# Shaping a minibinder against Streptococcus YdaF

The target was the putative ribosomal N-acetyltransferase YdaF from Streptococcus.

Target sequence: MNIWTKLAMFSFFETDRLYLRPFFFSDSKDFHEIASNPENLQFIFPSQASPEESQYALANYFMKAPLGVWAICDKKTEKMIGSIKFEKLDEIKKEAELGYFLRKDSWSKGFMTEVVKKLCQLSFGEFGLKQLSIITHLENEASQRVALKSGFRLIRQFKGSDRYTKKMRDYLEFHFVKGEINE

Starting minibinder: MEKTAEELAEELKEIAEELGSDSLDGRFLKEAIGKNPEELILNFLAIKLILNQKMRKIPRGSKMYRRLRRFLKDFEEVLKKEGFPKRFRKYFR

This is the structural model for those sequences.
């Protein structure tokens, strides 16, 4: 069974406190609240001042190709609070890069670590992946903590061009290899 | 027989009720239907994923399985009639 069929089979899943599901167009209000904070979406689009720009991004980057793209919903509040997705999925190498964000008032509650750990389990146990990666800005300490707490290992620091600003930035690359924590 | 987006939305509401409050699938279907037929169409990929995930969990010969399969066929026909994706180009490219 190929990875795309498996991703369809797990288009919904849950953790203790969260639901993971495809995006709905009705998420646009919650999405815009997140998208208007540039720290959360700097890889998706620059400065998201208008609801119309947010609707376009939601439809085209999250709804149009939904396999491997999940909205994160808080079970208690029923709000969409963020997303996790495979930014790059290599079927041949069986590797994927994770991208994710959360609205700021949901930070520091362990939510993203909870999600990343669950997706790692699915990635290695169901999707047949051998390795996951997280690439994050050097200045993004919260994402670094998520990677480390989720079991990823820092591999390197490198300089790269930001897709939207075209400025050179420092990045950290983290890997989680299937079975690497074997004793 | 040709269906409208309004008729599909109503049928999907009935399906969500039959799946019940004891299913995550039924709850998400109600959310995906939205407030009007245009939201149903905009959510078509999510709705297809929800229904396909449910169909894998029920017997292929069951009444519900055949109902969902027929719904997905009708949904595809309505999408073509509504001119998707061209009519919704402001949201998709």
């Amino acid at each position: 069974m190929n990875i795309w069929t498996k991703l369809a089979m797990f288009s919904f899943f849950e953790t203790d406190r969260l639901y993971l599901r495809p995006f709905f167009f009705s998420d646009s209000k919650d999405f815009h609240e997140i998208a208007s904070n540039p720290e959360n979406l700097q890889f998706i689009f620059p400065s998201q001042a208008s609801p119309e720009e947010s609707q376009y991004a939601l439809a085209n980057y999250f709804m149009k190709a939904p396999l491997g793209v999940w909205a994160i919903c808080d079970k208690k509040t029923e709000k969409m609070i963020g997303s996790i997705k495979f930014e790059k999925l290599d079927e041949i190498k069986k590797e994927a890069e994770l991208g994710y964000f959360l609205r700021k008032d949901s930070w520091s509650k362990g939510f993203m670590t909870e999600v990343v750990k669950k997706l790692c389990q699915l990635s290695f146990g169901e999707f047949g992946l051998k390795q996951l990666s997280i690439i994050t800005h050097l200045e993004n300490e919260a994402s670094q903590r998520v990677a480390l707490k989720s079991g990823f290992r820092l591999i390197r620091q490198f300089k790269g061009s930001d897709r939207y600003t075209k400025k050179m930035r420092d990045y950290l690359e983290f890997h989680f290899v299937k079975g690497e924590i074997n004793e | 027989m040709e269906k409208t987006a309004e008729e599909l939305a109503e049928e999907l509401k009935e399906i969500a009720e039959e799946l019940g409050s004891d299913s995550l699938d039924g709850r998400f279907l109600k959310e995906a239907i939205g407030k009007n037929p245009e939201e149903l169409i905009l959510n078509f990929l999510a709705i297809k994923l929800i229904l396909n995930q449910k169909m894998r969990k029920i017997p292929r010969g069951s009444k519900m399985y055949r109902r969902l399969r027929r719904f997905l066929k009708d949904f595809e026909e309505v999408l073509k009639k509504e001119g998707f994706p061209k009519r919704f180009r402001k949201y998709f490219r």

All structures and changes in binding described here were predicted by a computational model, and none was measured.

## The rim of the interface

In this model, mutating binder Leu45 to Pro appeared to improve binding. The leucine, in helix 3, had rested against target Lys64 and Pro66, whereas the proline touched only Pro66. Elsewhere, binder Asp25 met target Phe12, binder Phe88 met target Phe25, and binder Gln53 gained a hydrogen bond to the target's Met9 backbone, while binder Tyr91 and Arg93 gave up some contacts. Proline constrains the backbone, so the benefit may have come from reseating the helix. This variant became the template, the design on which further mutations were made.

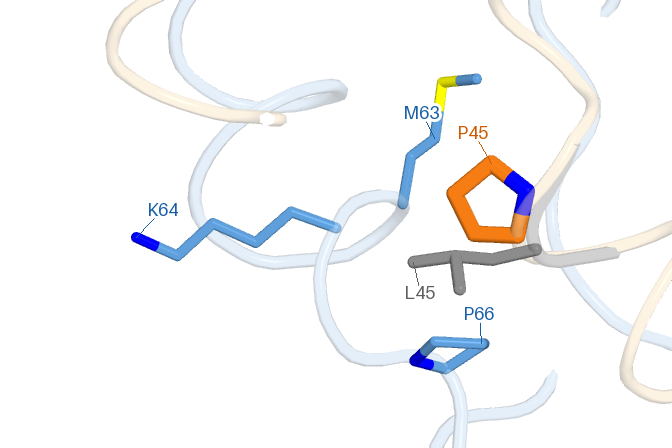
Binder Leu45 to Pro, with the old side chain in gray, the new one in orange, and target Met63, Lys64 and Pro66 in blue. The close-ups each come from a single predicted structure, whose polar contacts are dashed; the discussion ignores those that don't recur across predictions.

With binder Glu31 changed to Arg, predicted recognition of the target was about the same. This helix 2 residue stayed against target Phe24 but traded its salt bridge with target Arg21 for one with Asp27, plus a hydrogen bond to Ser26. Placing a positive charge beside Arg21 probably offset those gains, and the template kept its glutamate.

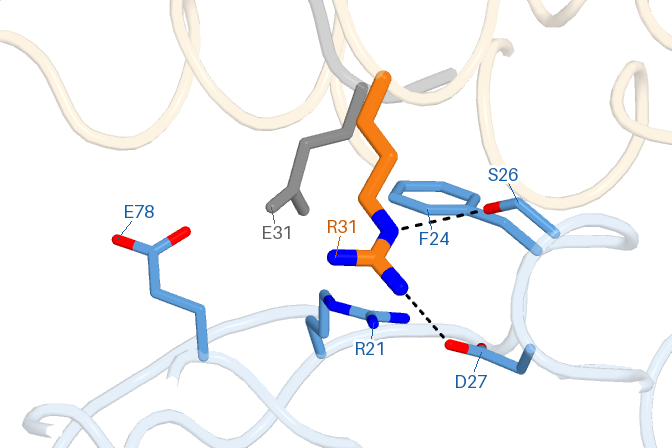
Binder Glu31 to Arg among target Arg21, Phe24, Ser26 and Asp27.

The binder's Tyr91 to Phe variant was expected to bind on par with the template. In the C-terminal loop, the tyrosine had leaned on target Tyr56, while the phenylalanine only grazed target Glu52. Some helix 2 contacts also lapsed, including the salt bridge to target Arg21. The hydroxyl seemed dispensable, but the mutation was not kept.

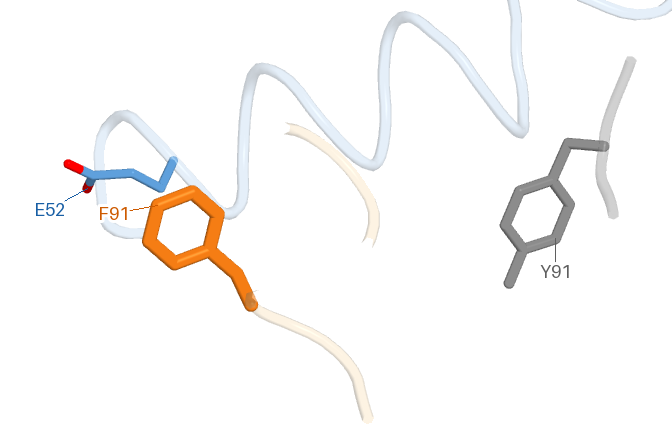
Binder Tyr91 to Phe near target Glu52, with the old binder superposed on the new pose.

Changing binder Leu24 to Phe left modelled binding essentially unchanged. The ring kept the leucine's contacts with target Phe12 and Glu14 but not Tyr19, which also lost its packing and hydrogen bond with binder Arg27. New hydrogen bonds, from binder Gln53 to the target's Ala8 backbone and from binder Arg87 to target Gln55, may have compensated. Leucine stayed.

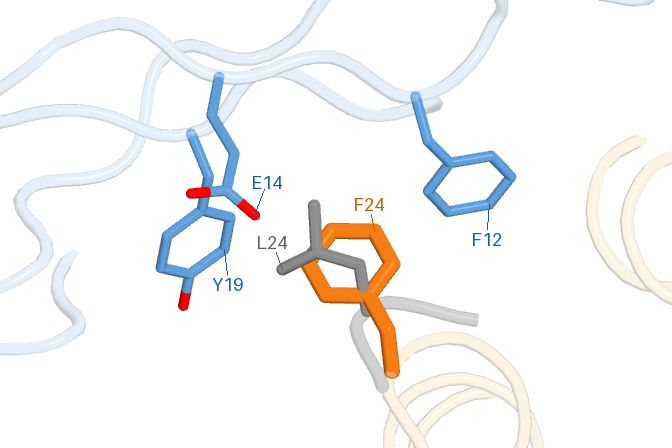
Binder Leu24 to Phe beside target Phe12, Glu14 and Tyr19.

## Helix 2 at target Phe24

In the model, binder Ala32 to Asp appeared to make binding far worse. The alanine had sat against target Phe24; the aspartate found no stable partner, and the binder took a different pose. A larger, charged group was probably hard to accommodate against that ring, where it would have to shed water.

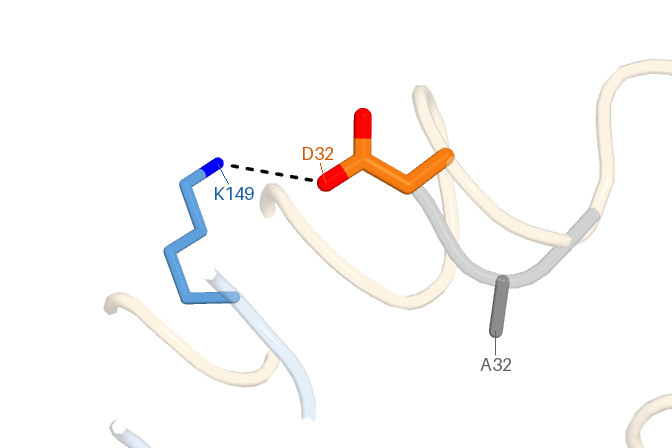
Binder Ala32 to Asp near target Lys149, with the old binder superposed on the new pose.

In the binder's Ala32 to Ile variant, predicted recognition was far poorer. Where alanine had fitted against target Phe24, isoleucine left the model unable to place the binder reliably. Since isoleucine is nonpolar, this suggested a limit on size. The template retained Ala32.

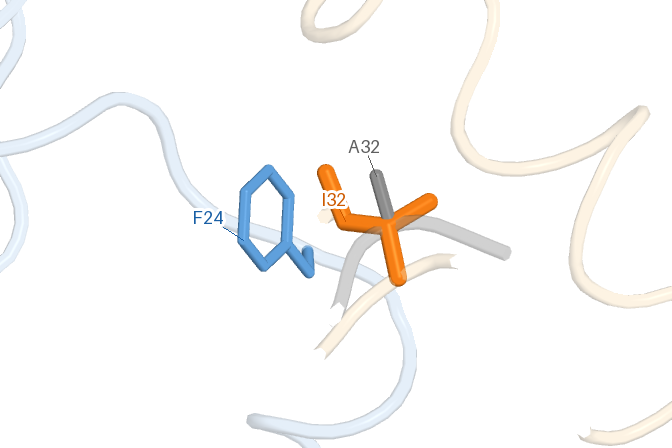
Binder Ala32 to Ile beside target Phe24, with the variant overlaid on the template's pose.

## Helix 3 and the C-terminal loop

The variant combining binder Lys57 to Phe and Phe92 to Ile was expected to bind more weakly than the template. Position 57 made no lasting target contact with either side chain. Phe92 had lain against target Ala59 and Met63, but isoleucine held neither, and helix 2 lost some contacts with target Phe12 and Tyr19. Loss of the ring was a plausible cause, though the mutations were not tested separately. Both were dropped.

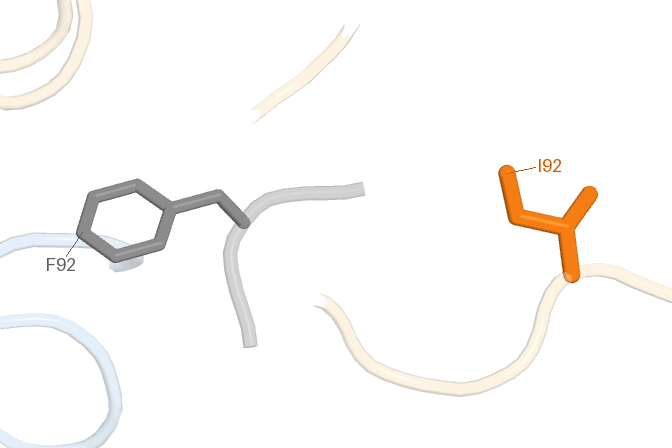
Binder Phe92 to Ile, with the old binder superposed on the new pose and no target residue near enough to draw.

Pairing binder Leu42 to Ile with Phe92 to Leu gave much poorer computed binding. Residue 42 kept target Phe25 and added Met63, while residue 92 left target Ala59 and Met63 for Asn60. Some packing against target Phe10, Phe12 and Tyr19 also disappeared. An aliphatic chain may again have replaced the ring poorly, but a beta-branched residue in helix 3 could share the blame. Neither mutation was kept.

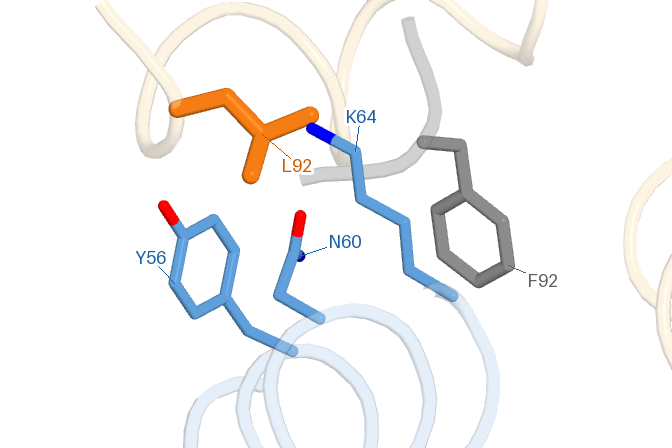
Binder Phe92 to Leu near target Tyr56, Asn60 and Lys64, with the old binder superposed on the new pose.

## Around target Phe12 and Tyr19

In this model, binder Gln53 to Leu appeared to leave binding no better or worse. The glutamine had hydrogen-bonded to the target backbone at Met9, Ser11 and Phe12, and to the Ser11 side chain. Leucine cannot make those bonds, but it still lay against Met9 and Phe12. On this template, the surrounding nonpolar packing was perhaps enough to cover the loss. Glutamine was retained.

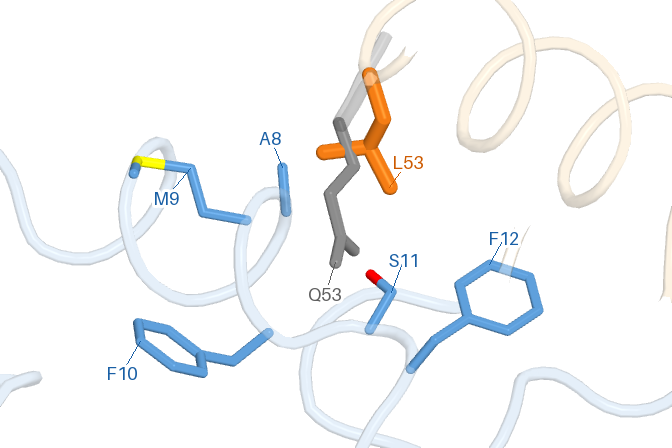
Binder Gln53 to Leu against the target segment from Ala8 to Phe12.

With binder Arg27 mutated to Phe, predicted recognition was far poorer. The arginine had lain along target Tyr19, hydrogen-bonded to it and formed a salt bridge with target Glu78. The variant had no dependable docking arrangement and was set aside. A phenyl ring could offer packing but neither polar interaction, which probably explained the loss.

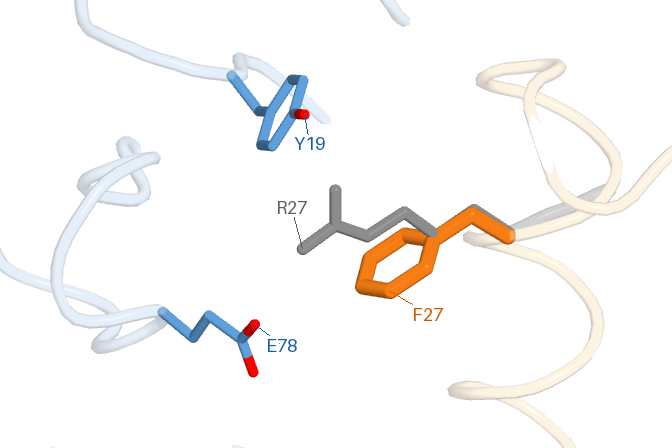
Binder Arg27 to Phe near target Tyr19 and Glu78, with the variant overlaid on the template's pose.

The binder's Ile50 to Glu variant was expected to bind far more weakly than the template. The isoleucine had nestled among target Phe12, Pro22 and Phe24; with glutamate, the binder's placement became uncertain. Burying a carboxylate in that nonpolar patch was presumably too costly, and Ile50 stayed.

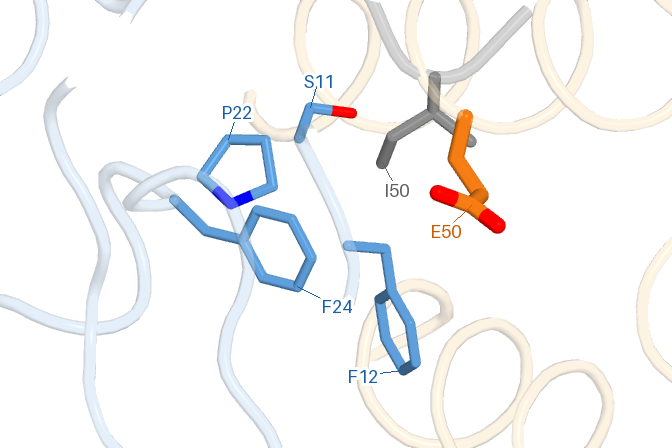
Binder Ile50 to Glu among target Ser11, Phe12, Pro22 and Phe24.

The binder's Asp25 to Glu variant showed better predicted binding and became the template. Both side chains touched target Phe12, so the contacts did not explain the gain. Glutamate's greater preference for helices may have helped helix 2.

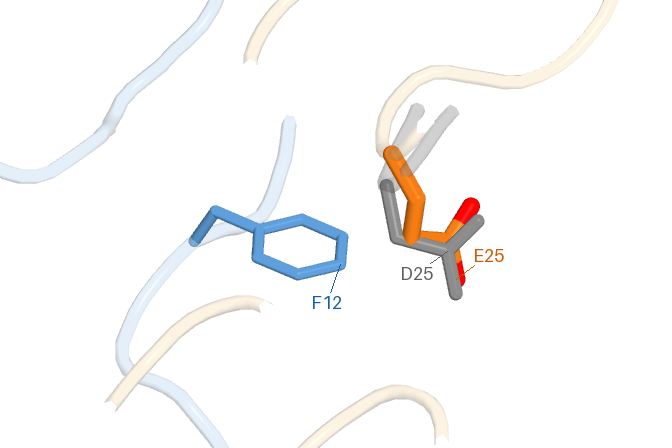
Binder Asp25 to Glu beside target Phe12.

In the model, binder Glu31 to Ile together with Leu49 to Ala appeared to strengthen binding. Ile31 kept the contact with target Phe24, losing both the salt bridge to target Arg21 and the likely repulsion from target Asp27. Ala49 kept a backbone hydrogen bond to target Ser11 but gave up the leucine's packing against Ser11, Pro66 and Leu67, while binder Arg56 reached target Ala8. Either a nonpolar neighbour for Phe24 or a closer approach of helix 3 could have helped. Both mutations entered the template.

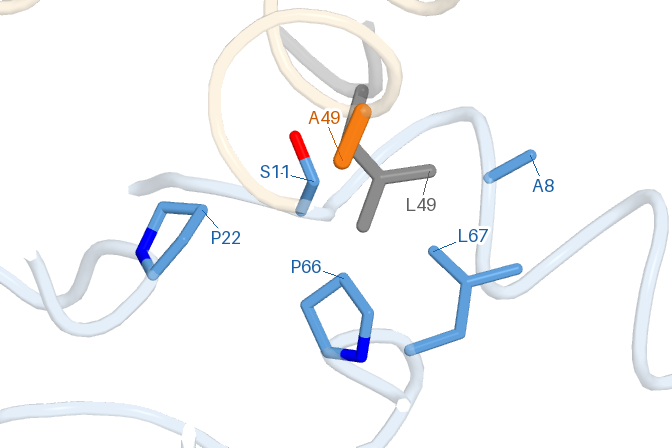
Binder Leu49 to Ala near target Ala8, Ser11, Pro66 and Leu67.

When binder Gln53 to Leu was made on this newer template, predicted recognition was far poorer. The glutamine's hydrogen bonds vanished again, and this time leucine touched only target Phe12. Binder Ala49 also lost its bond to target Ser11, and binder Ile50 came off Phe12. With Leu49 gone, the glutamine may have become the main anchor here, although the two templates also differed at positions 25 and 31. Gln53 stayed.

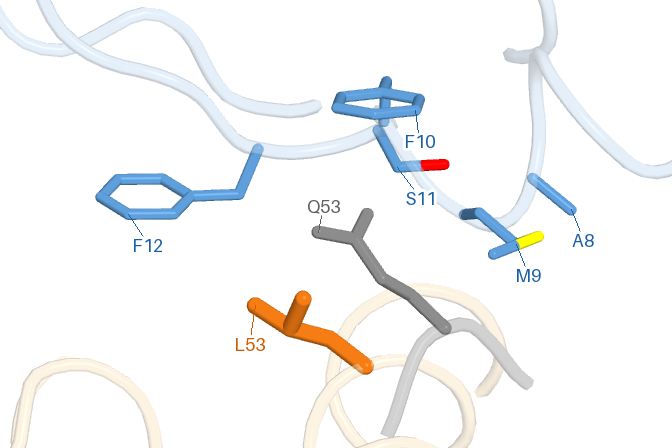
Binder Gln53 to Leu alongside target Met9, Phe10, Ser11 and Phe12.

## Target Phe24 and Tyr56

The binder's Ala32 to Phe variant was expected to bind much more weakly than the template. The alanine's contact with target Phe24 gave way to a complex that could not be modelled with confidence. As with aspartate and isoleucine, there was apparently too little room, and the mutation was discarded.

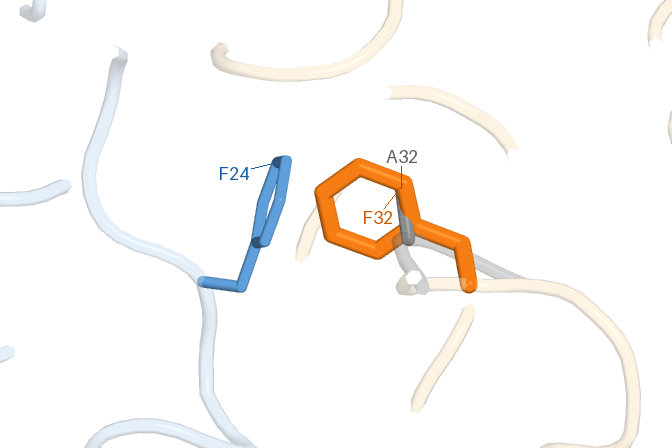
Binder Ala32 to Phe beside target Phe24, with the variant overlaid on the template's pose.

Binder Tyr91 to Phe, made on the current template, showed essentially unchanged computed binding. The ring stayed on target Tyr56 and also reached Asn60. The hydroxyl again seemed to matter little, and tyrosine was retained.

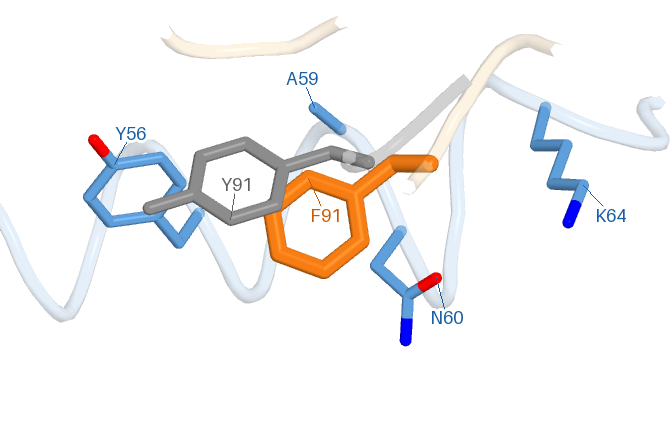
Binder Tyr91 to Phe near target Tyr56, Ala59, Asn60 and Lys64.

## The interface as a whole

The best design carried Asp25 to Glu, Glu31 to Ile, Leu45 to Pro and Leu49 to Ala. It was predicted to bind far better than the starting minibinder, with a confidently modelled interface.

Final sequence: MEKTAEELAEELKEIAEELGSDSLEGRFLKIAIGKNPEELILNFPAIKAILNQKMRKIPRGSKMYRRLRRFLKDFEEVLKKEGFPKRFRKYFR

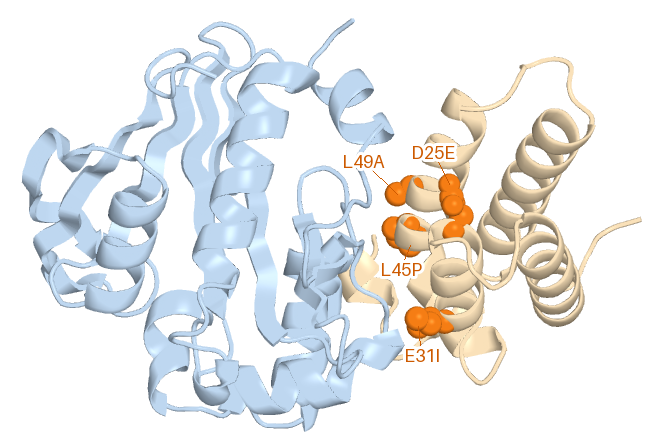
The final complex, with the target in pale blue, the binder in pale orange and the side chains that differ from the start as orange spheres.

The predictions favored a nonpolar centre over target Phe12, Pro22 and Phe24, built from binder Phe28, Ala46, Ile50 and a small Ala32. Polar anchors flanked it: binder Arg27 at target Tyr19 and Glu78, binder Asn43 at the target's Phe25 backbone, and binder Gln53 along target Met9 to Phe12. They also favored Glu25, Pro45 and the combination of Ile31 with Ala49 in the binder, and probably an aromatic residue 92 against target Ala59 and Met63. Binder positions 24 and 91 accepted phenylalanine without benefit. The changes they warned against were enlarging binder Ala32, putting a negative charge at 50, stripping the polar group from 27, and removing the Gln53 amide from a design like the final one.